Antibody Fv mutants against an FtsK gamma domain-containing protein

The target was an FtsK gamma domain-containing protein from the Parcubacteria group, possibly a single domain of it: MDDISQILKKAQPKKETNKKIHSELHYWTDIISSAFGEKKKFGMYLGIIKRIGITRARQIFAEIQDSGCESPGKLFVWKSKQTNFKAK

The starting Fv, numbered sequentially along its heavy (H:) and light (L:) chains, was: VH: EVQLVESGGGLIQPGGSLRLSCAASGLTVSKRAMHWVRQAPGKGLEWVSVLTRNGNTNYADSVKGRFTISRNNSKNTLYLQMNSLRAEDTAIYYCARQSFVYFDSWGQGTLVTVSS VL: DIQMTQSPSSVSASVGDRVTITCRASQGIGESLAWYQQKPGKAPQLLIYAADELYSGVPPRFSGSGSGTDFTLTITSLQPEDFASYYCQQTLLLYQTTFGGGTKVEIK

The two are predicted to dock like this:
């Protein structure tokens, strides 16, 4: 949504596809798991973000942070399962 | 122990303006996405507007350009400024707190009647 | 815009009856659906979220089912306090959420 463009501007991607993608995957896993106070669940977040992709994960993250939800980790997990249903 | 109390409703002529207030206790309005939902007499629920934590807004097409959602953080109060009111805006207006994927707290509503 | 079509618009039923209310989304919404109960003169109250999850304090006679476009709320043994209006809500796009038209459950 609107917030995702700001998140993307902080990340400066390069043309090192596979190695850069793995680096960005761990980076965003750390950002998201830390923001939700669930660093101990790093592996869970890594698996989800790998499945849905970094772009989608950042969109969901921005939406959740903008909502003020008290259970952001639970909401992230739930939203990650709702793919392919919305028109956009 | 969350409580939302709407006020500012009343009788108004078409073309007039009103500002509704939603005073909150037990929650901080600036930390949650907050919504207005209305219900015309004898009719169903209609979503009106949202104000998000970061200040983003959205409106139903039926009110876009006429209604403005806002808040005053020091008063912990959500507002709905309603301009160019029409007969079809007659409704009970509720404020609601968004939690997870639902609205878990609602006020009891304030009645707006738009009539000559 | 995701349209929610709710049926029937009203149901006449007796205490102890099984009541089924349906809700259809104009496009797939996964399990992103909530059900609310509204008694006359009161604000809506959440019953079910995520299509089939019972909200805290809601009696187990209420249940929800469905995914994609077709959803059902079931009351397995209607009680006197259940005579009310019921609304579904798509929760996929919460910043542009929409409600069904409502179903009024009345005493026969």
């Amino acid at each position: 949504m609107d917030d995702i463009s700001q998140i993307l501007k902080k990340a400066q991607p390069k043309k090192e596809t596979n190695k850069k993608i793995h680096s960005e995957l761990h980076y965003w896993t750390d950002i998201i798991s830390s923001a939700f106070g669930e660093k101990k669940k790093f592996g869970m977040y890594l698996g989800i973000i790998k499945r849905i992709g970094i772009t989608r994960a950042r969109q969901i993250f921005a939406e959740i942070q903008d909502s003020g939800c008290e259970s952001p980790g639970k909401l992230f997990v739930w939203k990650s399962k709702q793919t392919n249903f919305k028109a956009k | 122990e969350v409580q939302l109390v709407e006020s500012g409703g009343g009788l108004i002529q078409p073309g007039g303006s009103l500002r509704l207030s939603c005073a909150a206790s037990g929650l901080t309005v600036s930390k949650r996405a907050m919504h207005w939902v209305r219900q015309a007499p004898g009719k169903g629920l209609e979503w009106v507007s949202v104000l998000t934590r970061n200040g983003n807004t959205n409106y139903a097409d039926s009110v876009k350009g006429r209604f403005t959602i806002s808040r005053n953080n020091s008063k912990n109060t959500l507002y709905l400024q309603m301009n160019s009111l029409r007969a079809e805006d007659t409704a009970i207006y509720y404020c609601a707190r968004q939690s997870f994927v639902y609205f878990d707290s609602w006020g009891q509503g304030t009645l707006v009647t738009v009539s000559s | 815009d995701i349209q929610m079509t709710q049926s029937p618009s009203s149901v006449s039923a007796s205490v102890g009856d099984r009541v089924t209310i349906t809700c259809r989304a104009s496009q797939g919404i996964g399990e992103s659906l909530a059900w609310y109960q509204q008694k006359p003169g009161k604000a809506p109250q959440l019953l079910i979220y995520a299509a089939d999850e019972l909200y805290s304090g809601v009696p187990p006679r209420f249940s929800g089912s469905g995914s994609g476009t077709d959803f059902t709320l079931t009351i397995t043994s209607l009680q006197p306090e259940d005579f009310a209006s019921y609304y579904c809500q798509q929760t996929l796009l919460l910043y542009q959420t929409t409600f069904g038209g409502g179903t009024k459950v009345e005493i026969k």

All structures and binding outcomes here are predictions from modelling, not measurements.

The first mutant changed L:Gly28 to Leu and L:Ser32 to Ala, both in CDR-L1. The glycine had grazed the target's Phe85, and the serine its Trp78 and Gln82 (residues without a prefix are always the target's). Engineered into the starting design, the pair was predicted to tighten binding, and this mutant became the incumbent. L:Leu28 still only grazed Phe85, whereas L:Ala32 settled against Trp78. A methyl group may suit that indole better than a hydroxyl, though the credit cannot be divided between the changes.

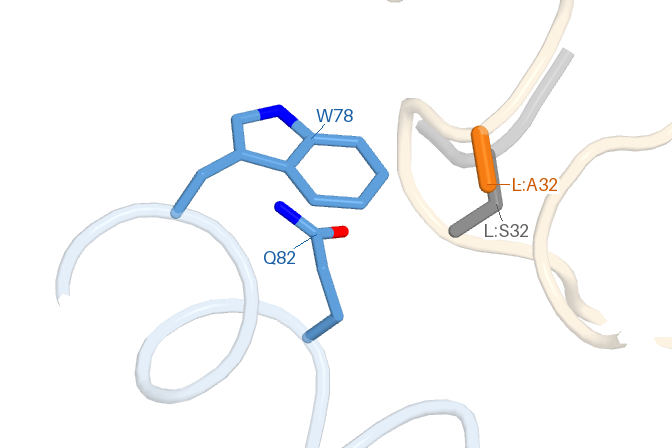
L:Ser32 to Ala beside Trp78 and Gln82, with the old side chain gray, the new one orange and the target's residues blue. The close-ups each come from a single predicted structure, whose polar contacts are dashed; the text follows the consensus of the predictions, so the two can differ.

Next came L:Ala50 to Pro in CDR-L2, where the alanine lay against Trp78. The model marked this as probably a neutral change, and the incumbent stayed. Proline kept only a slight touch on Trp78, while CDR-L3 gained hydrogen bonds to Lys79 and Glu63 and some packing with Glu63. The loss and the gains may have cancelled.

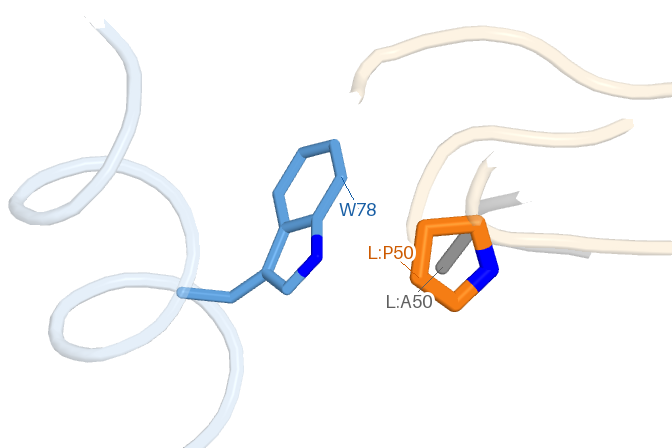
L:Ala50 to Pro, shown with Trp78.

In CDR-L3, one mutant combined L:Leu92 to Tyr with L:Tyr95 to Arg. The leucine had rested on Phe85, and the tyrosine, in the incumbent's model, had brushed Glu63, Asp66 and Ser67. With both changes, binding was expected to stay level, and neither was kept. L:Arg95 formed a salt bridge with Asp66, but L:Tyr92 left Phe85 and only skimmed Lys79 and Gln82. A charge pair may have been bought at the price of a hydrophobic contact.

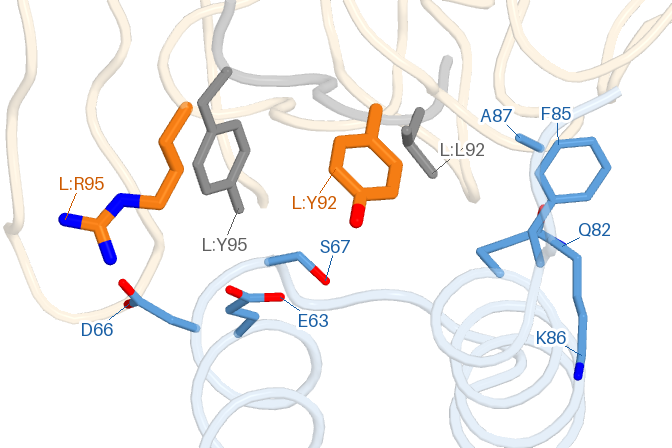
L:Leu92 to Tyr and L:Tyr95 to Arg, with Glu63, Asp66, Ser67, Gln82 and Phe85 among the target residues drawn.

L:Gly30 to Leu was then paired with L:Leu93 to Ala. The old residues made only glancing contacts, with Gln82 and Ala87 respectively. What this did to predicted binding was reduce it sharply. L:Leu30 packed against Gln82 and Phe85, and L:Ala93 had no steady contact. The added packing does not explain the loss, which could have come from replacing a flexible glycine, from shortening L:Leu93, or both.

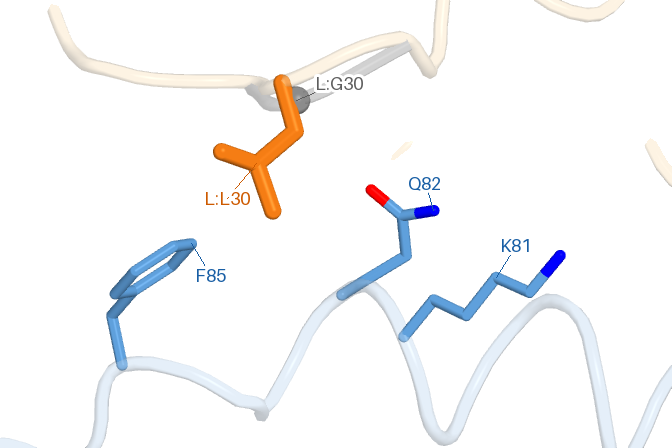
L:Gly30 to Leu near Lys81, Gln82 and Phe85, with the old binder laid onto the new pose.

Another mutant changed L:Leu28 to Ile and L:Glu31 to Asn. The leucine had been just within reach of Phe85, and the glutamate had hydrogen-bonded to Gln82 through its backbone. Built into the incumbent, the changes loosened modelled binding. L:Ile28 brushed Thr83 and L:Asn31 hydrogen-bonded to Trp78 and Gln82, but L:Ala50 lost its packing with Trp78. The new polar contacts may not have repaid that loss.

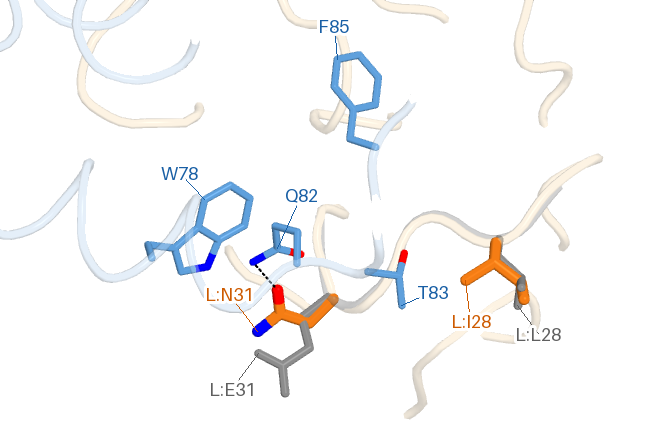
L:Glu31 to Asn and L:Leu28 to Ile, shown with Trp78, Gln82, Thr83 and Phe85.

H:Asn54 to Gln, in CDR-H2, came together with L:Glu31 to Val. The asparagine had lain against Asp66 and hydrogen-bonded to it through both backbone and side chain, while the glutamate had its backbone bond to Gln82. The computed verdict was a much worse binder. The backbone bonds and the Asp66 packing survived, but the longer glutamine lost the side-chain bond. That may have mattered, as may putting a branched hydrophobic residue in place of the glutamate.

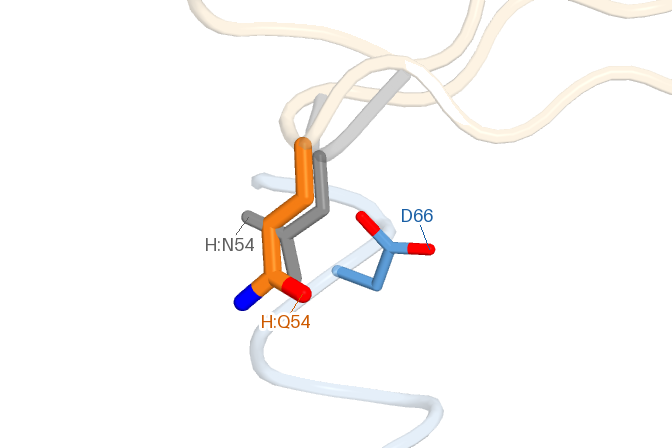
H:Asn54 to Gln, shown with Asp66.

L:Gly30 to Trp was tried alone, at the glycine that lightly touched Gln82. Binding was expected to fall far below the incumbent's. The tryptophan lay against Gln82 and Phe85, but neighbouring L:Glu31 lost its backbone hydrogen bond to Gln82. Here the cost belonged to this position alone. Glycine can adopt backbone angles that other residues find difficult, and the loop may have needed that freedom or lacked room for a side chain.

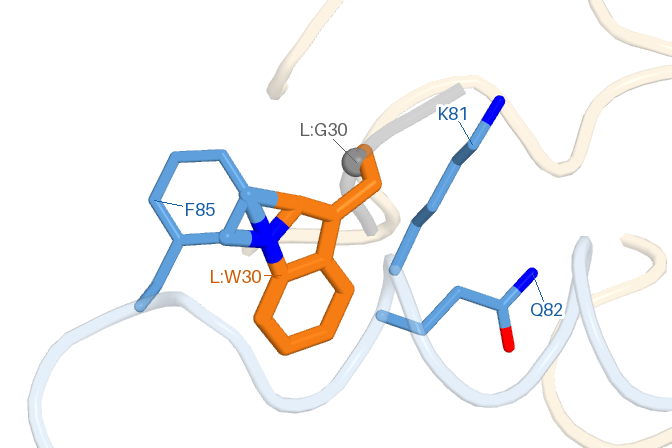
L:Gly30 to Trp, shown with Lys81, Gln82 and Phe85.

L:Gly30 to Asn was combined with L:Tyr95 to His. The glycine had grazed Gln82, and the tyrosine Glu63, Asp66 and Ser67. The predicted effect was to reduce binding. L:Asn30 still only grazed Gln82, and L:His95 kept just a light touch on Asp66. The asparagine apparently offered nothing in return for the glycine, though the shorter ring at L:95 may share the blame.

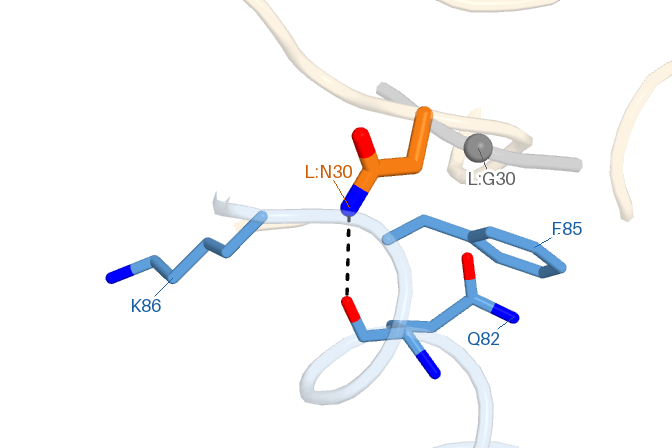
L:Gly30 to Asn, shown with Gln82, Phe85 and Lys86.

The next mutant changed H:Val101 to Ala, in CDR-H3, and L:Gly30 to Lys. The valine had sat against Trp78, and the glycine at the edge of Gln82. Introduced into the incumbent, they weakened predicted binding. H:Ala101 still met Trp78, L:Lys30 packed against Gln82 and hydrogen-bonded to the Lys81 backbone, and L:Tyr95 gained contacts with Glu63. These gains do not account for the result. Losing the glycine was again a plausible cause, as was covering Trp78 with a smaller side chain.

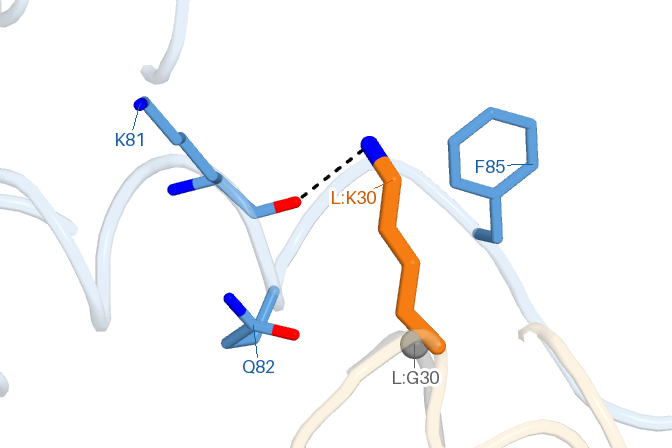
L:Gly30 to Lys near Lys81, Gln82 and Phe85, with the old binder laid onto the new pose.

H:Arg32 to Ser followed, in CDR-H1. The arginine had lain along Gly68 and Glu70, with a hydrogen bond to the Gly68 backbone and a salt bridge to Glu70. The model called this probably a worse binder. Serine made none of those contacts and merely brushed Ser67. This acidic target loop seemed to need the reach and positive charge that arginine supplied.

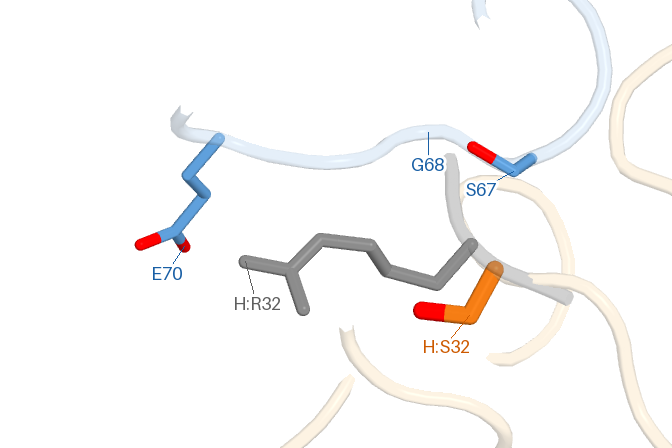
H:Arg32 to Ser, shown with Ser67, Gly68 and Glu70.

L:Gln27 to Glu altered a CDR-L1 residue that had made faint contact with Ala87. Once it was in place, binding was expected to stay about level, and the incumbent was retained. The glutamate had no steady contact with the target, so its charge probably lay too far out to matter.

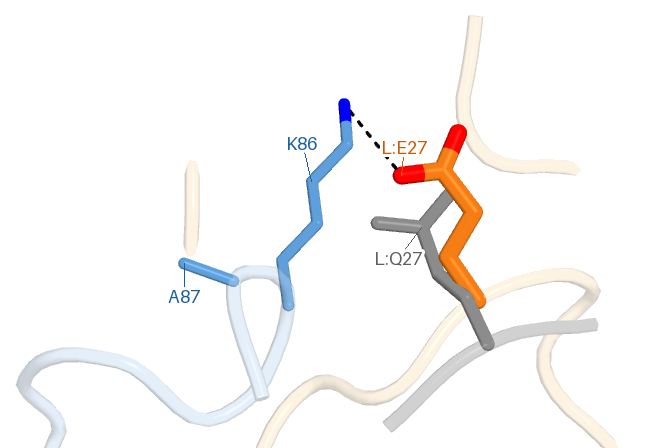
L:Gln27 to Glu, shown with Lys86 and Ala87.

H:Thr52 to His was made along with H:Phe100 to Leu. The threonine, in CDR-H2, had packed against Asp66 and hydrogen-bonded to it, and the phenylalanine, in CDR-H3, had nestled against Lys74, Leu75 and Trp78. What the pair did to computed binding was cut it severely. The model could not place this mutant reliably, so its contacts could not be read. Histidine may have crowded Asp66, or leucine may have filled the hydrophobic patch less well than an aromatic ring.

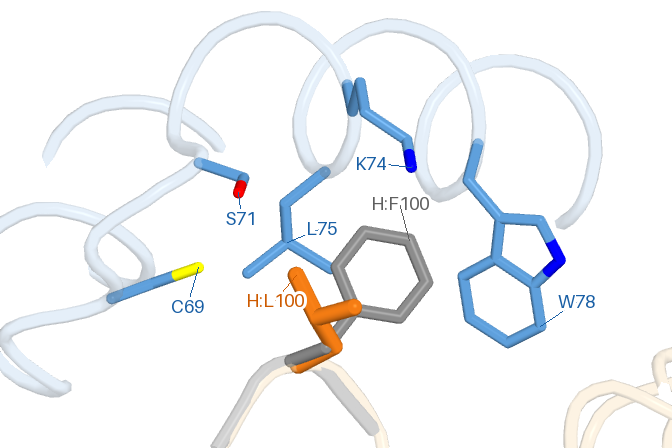
H:Phe100 to Leu near Lys74, Leu75 and Trp78, with the mutant laid onto the earlier design's pose.

H:Ala33 to Gln changed a CDR-H1 residue whose backbone hydrogen-bonded to the backbone of Ser67. Engineered into the incumbent, it was predicted to tighten binding, and this mutant took over. Glutamine kept the backbone bond and added packing against Ser67, although H:Arg32 lost its packing with Gly68. With the rest of this design as it stood, the extra contact seemed to outweigh that loss.

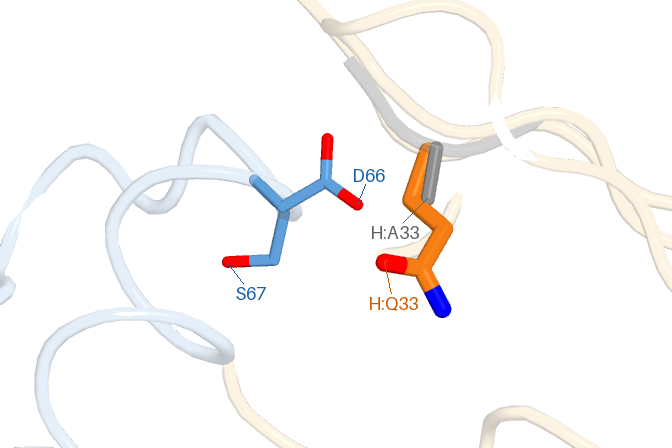
H:Ala33 to Gln, shown with Asp66 and Ser67.

L:Ala32 to Val enlarged the light-chain residue that sat against Trp78. The prediction was a far worse binder. Valine packed against both Trp78 and Gln82, and CDR-L3 picked up contacts with Lys79 and Glu63, so the contacts alone do not explain the drop. A branched side chain may have been too bulky here and shifted the way the light chain sat.

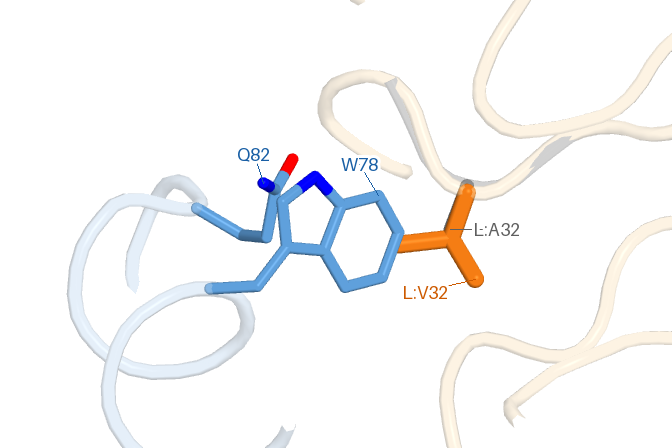
L:Ala32 to Val near Trp78 and Gln82, with the old binder laid onto the new pose.

L:Leu28 to Arg was then combined with L:Ala32 to Glu. In this incumbent the leucine rested on Ala87 and made a backbone hydrogen bond to Asn84, while the alanine lay against Trp78. Binding was expected to decrease. L:Arg28 had no steady contact. L:Glu32 exchanged Trp78 for packing with Lys79 and Gln82 and a salt bridge to Lys79, and L:Tyr95 gained a hydrogen bond to Asp66. The new polar contacts apparently did not make up for what the two old residues had provided.

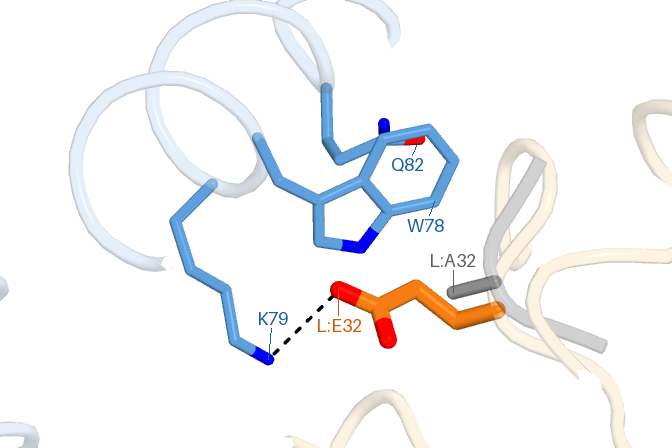
L:Ala32 to Glu, shown with Trp78, Lys79 and Gln82.

H:Asn54 to Arg replaced the asparagine that lay against Asp66 and bonded to it through backbone and side chain. It did essentially nothing to predicted binding, and the incumbent stayed. Arginine kept the backbone bond and packed along Gln65 and Asp66, but formed no salt bridge. The wider packing may have just offset the lost side-chain bond.

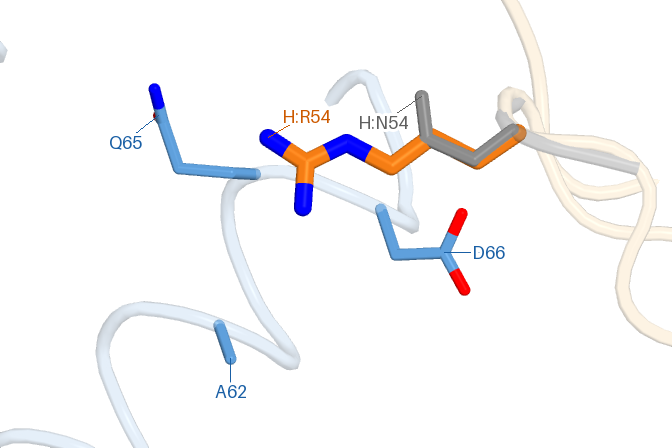
H:Asn54 to Arg, shown with Ala62, Gln65 and Asp66.

Another mutant joined H:Asn54 to Arg with the reversion of H:Gln33 to Ala. The asparagine had been bonded to Asp66, and the glutamine had held Ser67 by packing and a backbone bond. Together the changes were predicted to tighten binding, and both were kept. H:Arg54 now formed a salt bridge with Asp66, hydrogen-bonded to the Ala62 backbone and packed along Gln65 and Asp66. H:Ala33 kept the backbone bond to Ser67, H:Arg32 regained its packing with Gly68, and L:Tyr95 packed against Glu63 and bonded to its backbone. Since the same arginine had been neutral alongside H:Gln33, the two positions appeared coupled, with alanine perhaps letting the heavy chain settle where the arginine could pair with Asp66.

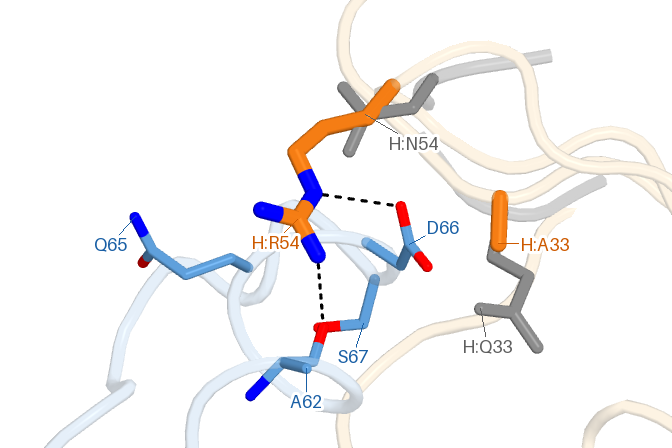
H:Asn54 to Arg and H:Gln33 to Ala, shown with Ala62, Gln65, Asp66 and Ser67.

That mutant was the best overall, with a confidently modelled interface and far better predicted binding than the start. It carried H:Asn54 to Arg, L:Gly28 to Leu and L:Ser32 to Ala: VH: EVQLVESGGGLIQPGGSLRLSCAASGLTVSKRAMHWVRQAPGKGLEWVSVLTRRGNTNYADSVKGRFTISRNNSKNTLYLQMNSLRAEDTAIYYCARQSFVYFDSWGQGTLVTVSS VL: DIQMTQSPSSVSASVGDRVTITCRASQLIGEALAWYQQKPGKAPQLLIYAADELYSGVPPRFSGSGSGTDFTLTITSLQPEDFASYYCQQTLLLYQTTFGGGTKVEIK

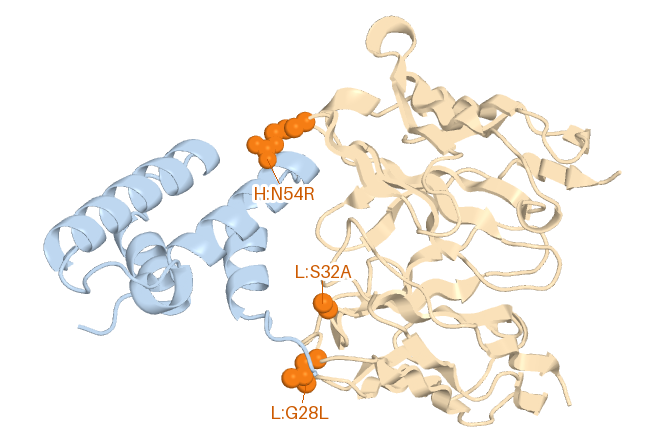
The whole final complex, with the target pale blue, the binder pale orange and the side chains that differ from the start as orange spheres.

The predictions favored a binder that held two neighbouring surfaces of this target. One was the acidic stretch from Glu63 to Glu70, which suited hydrogen-bond donors and long positive side chains. H:Thr52, H:Arg53, H:Arg54 and H:Asn56 surrounded Asp66, H:Arg32 reached Gly68 and Glu70, and L:Tyr95 bonded to the backbone at Glu63 and Ser67. The backbone of H:33 held Ser67, and its side chain was best chosen together with H:54, alanine going with arginine and glutamine with asparagine.

The other surface was the helix bearing Lys74, Leu75 and Trp78, where the favored design placed an aromatic ring at H:Phe100 and compact nonpolar residues at H:Val101, L:Ala32 and L:Ala50. Beside it, the backbone of L:Glu31 held Gln82, with glycine preferred at L:30.

The predictions argued against a side chain at L:30, extra bulk at L:32 and serine in place of H:Arg32. They also advised caution at H:Thr52, H:Phe100 and L:Glu31, although those were only changed in pairs. Added contacts around Gln82 and Phe85 repeatedly came with weaker predicted binding, so the models favored leaving the light chain small where it approached that loop.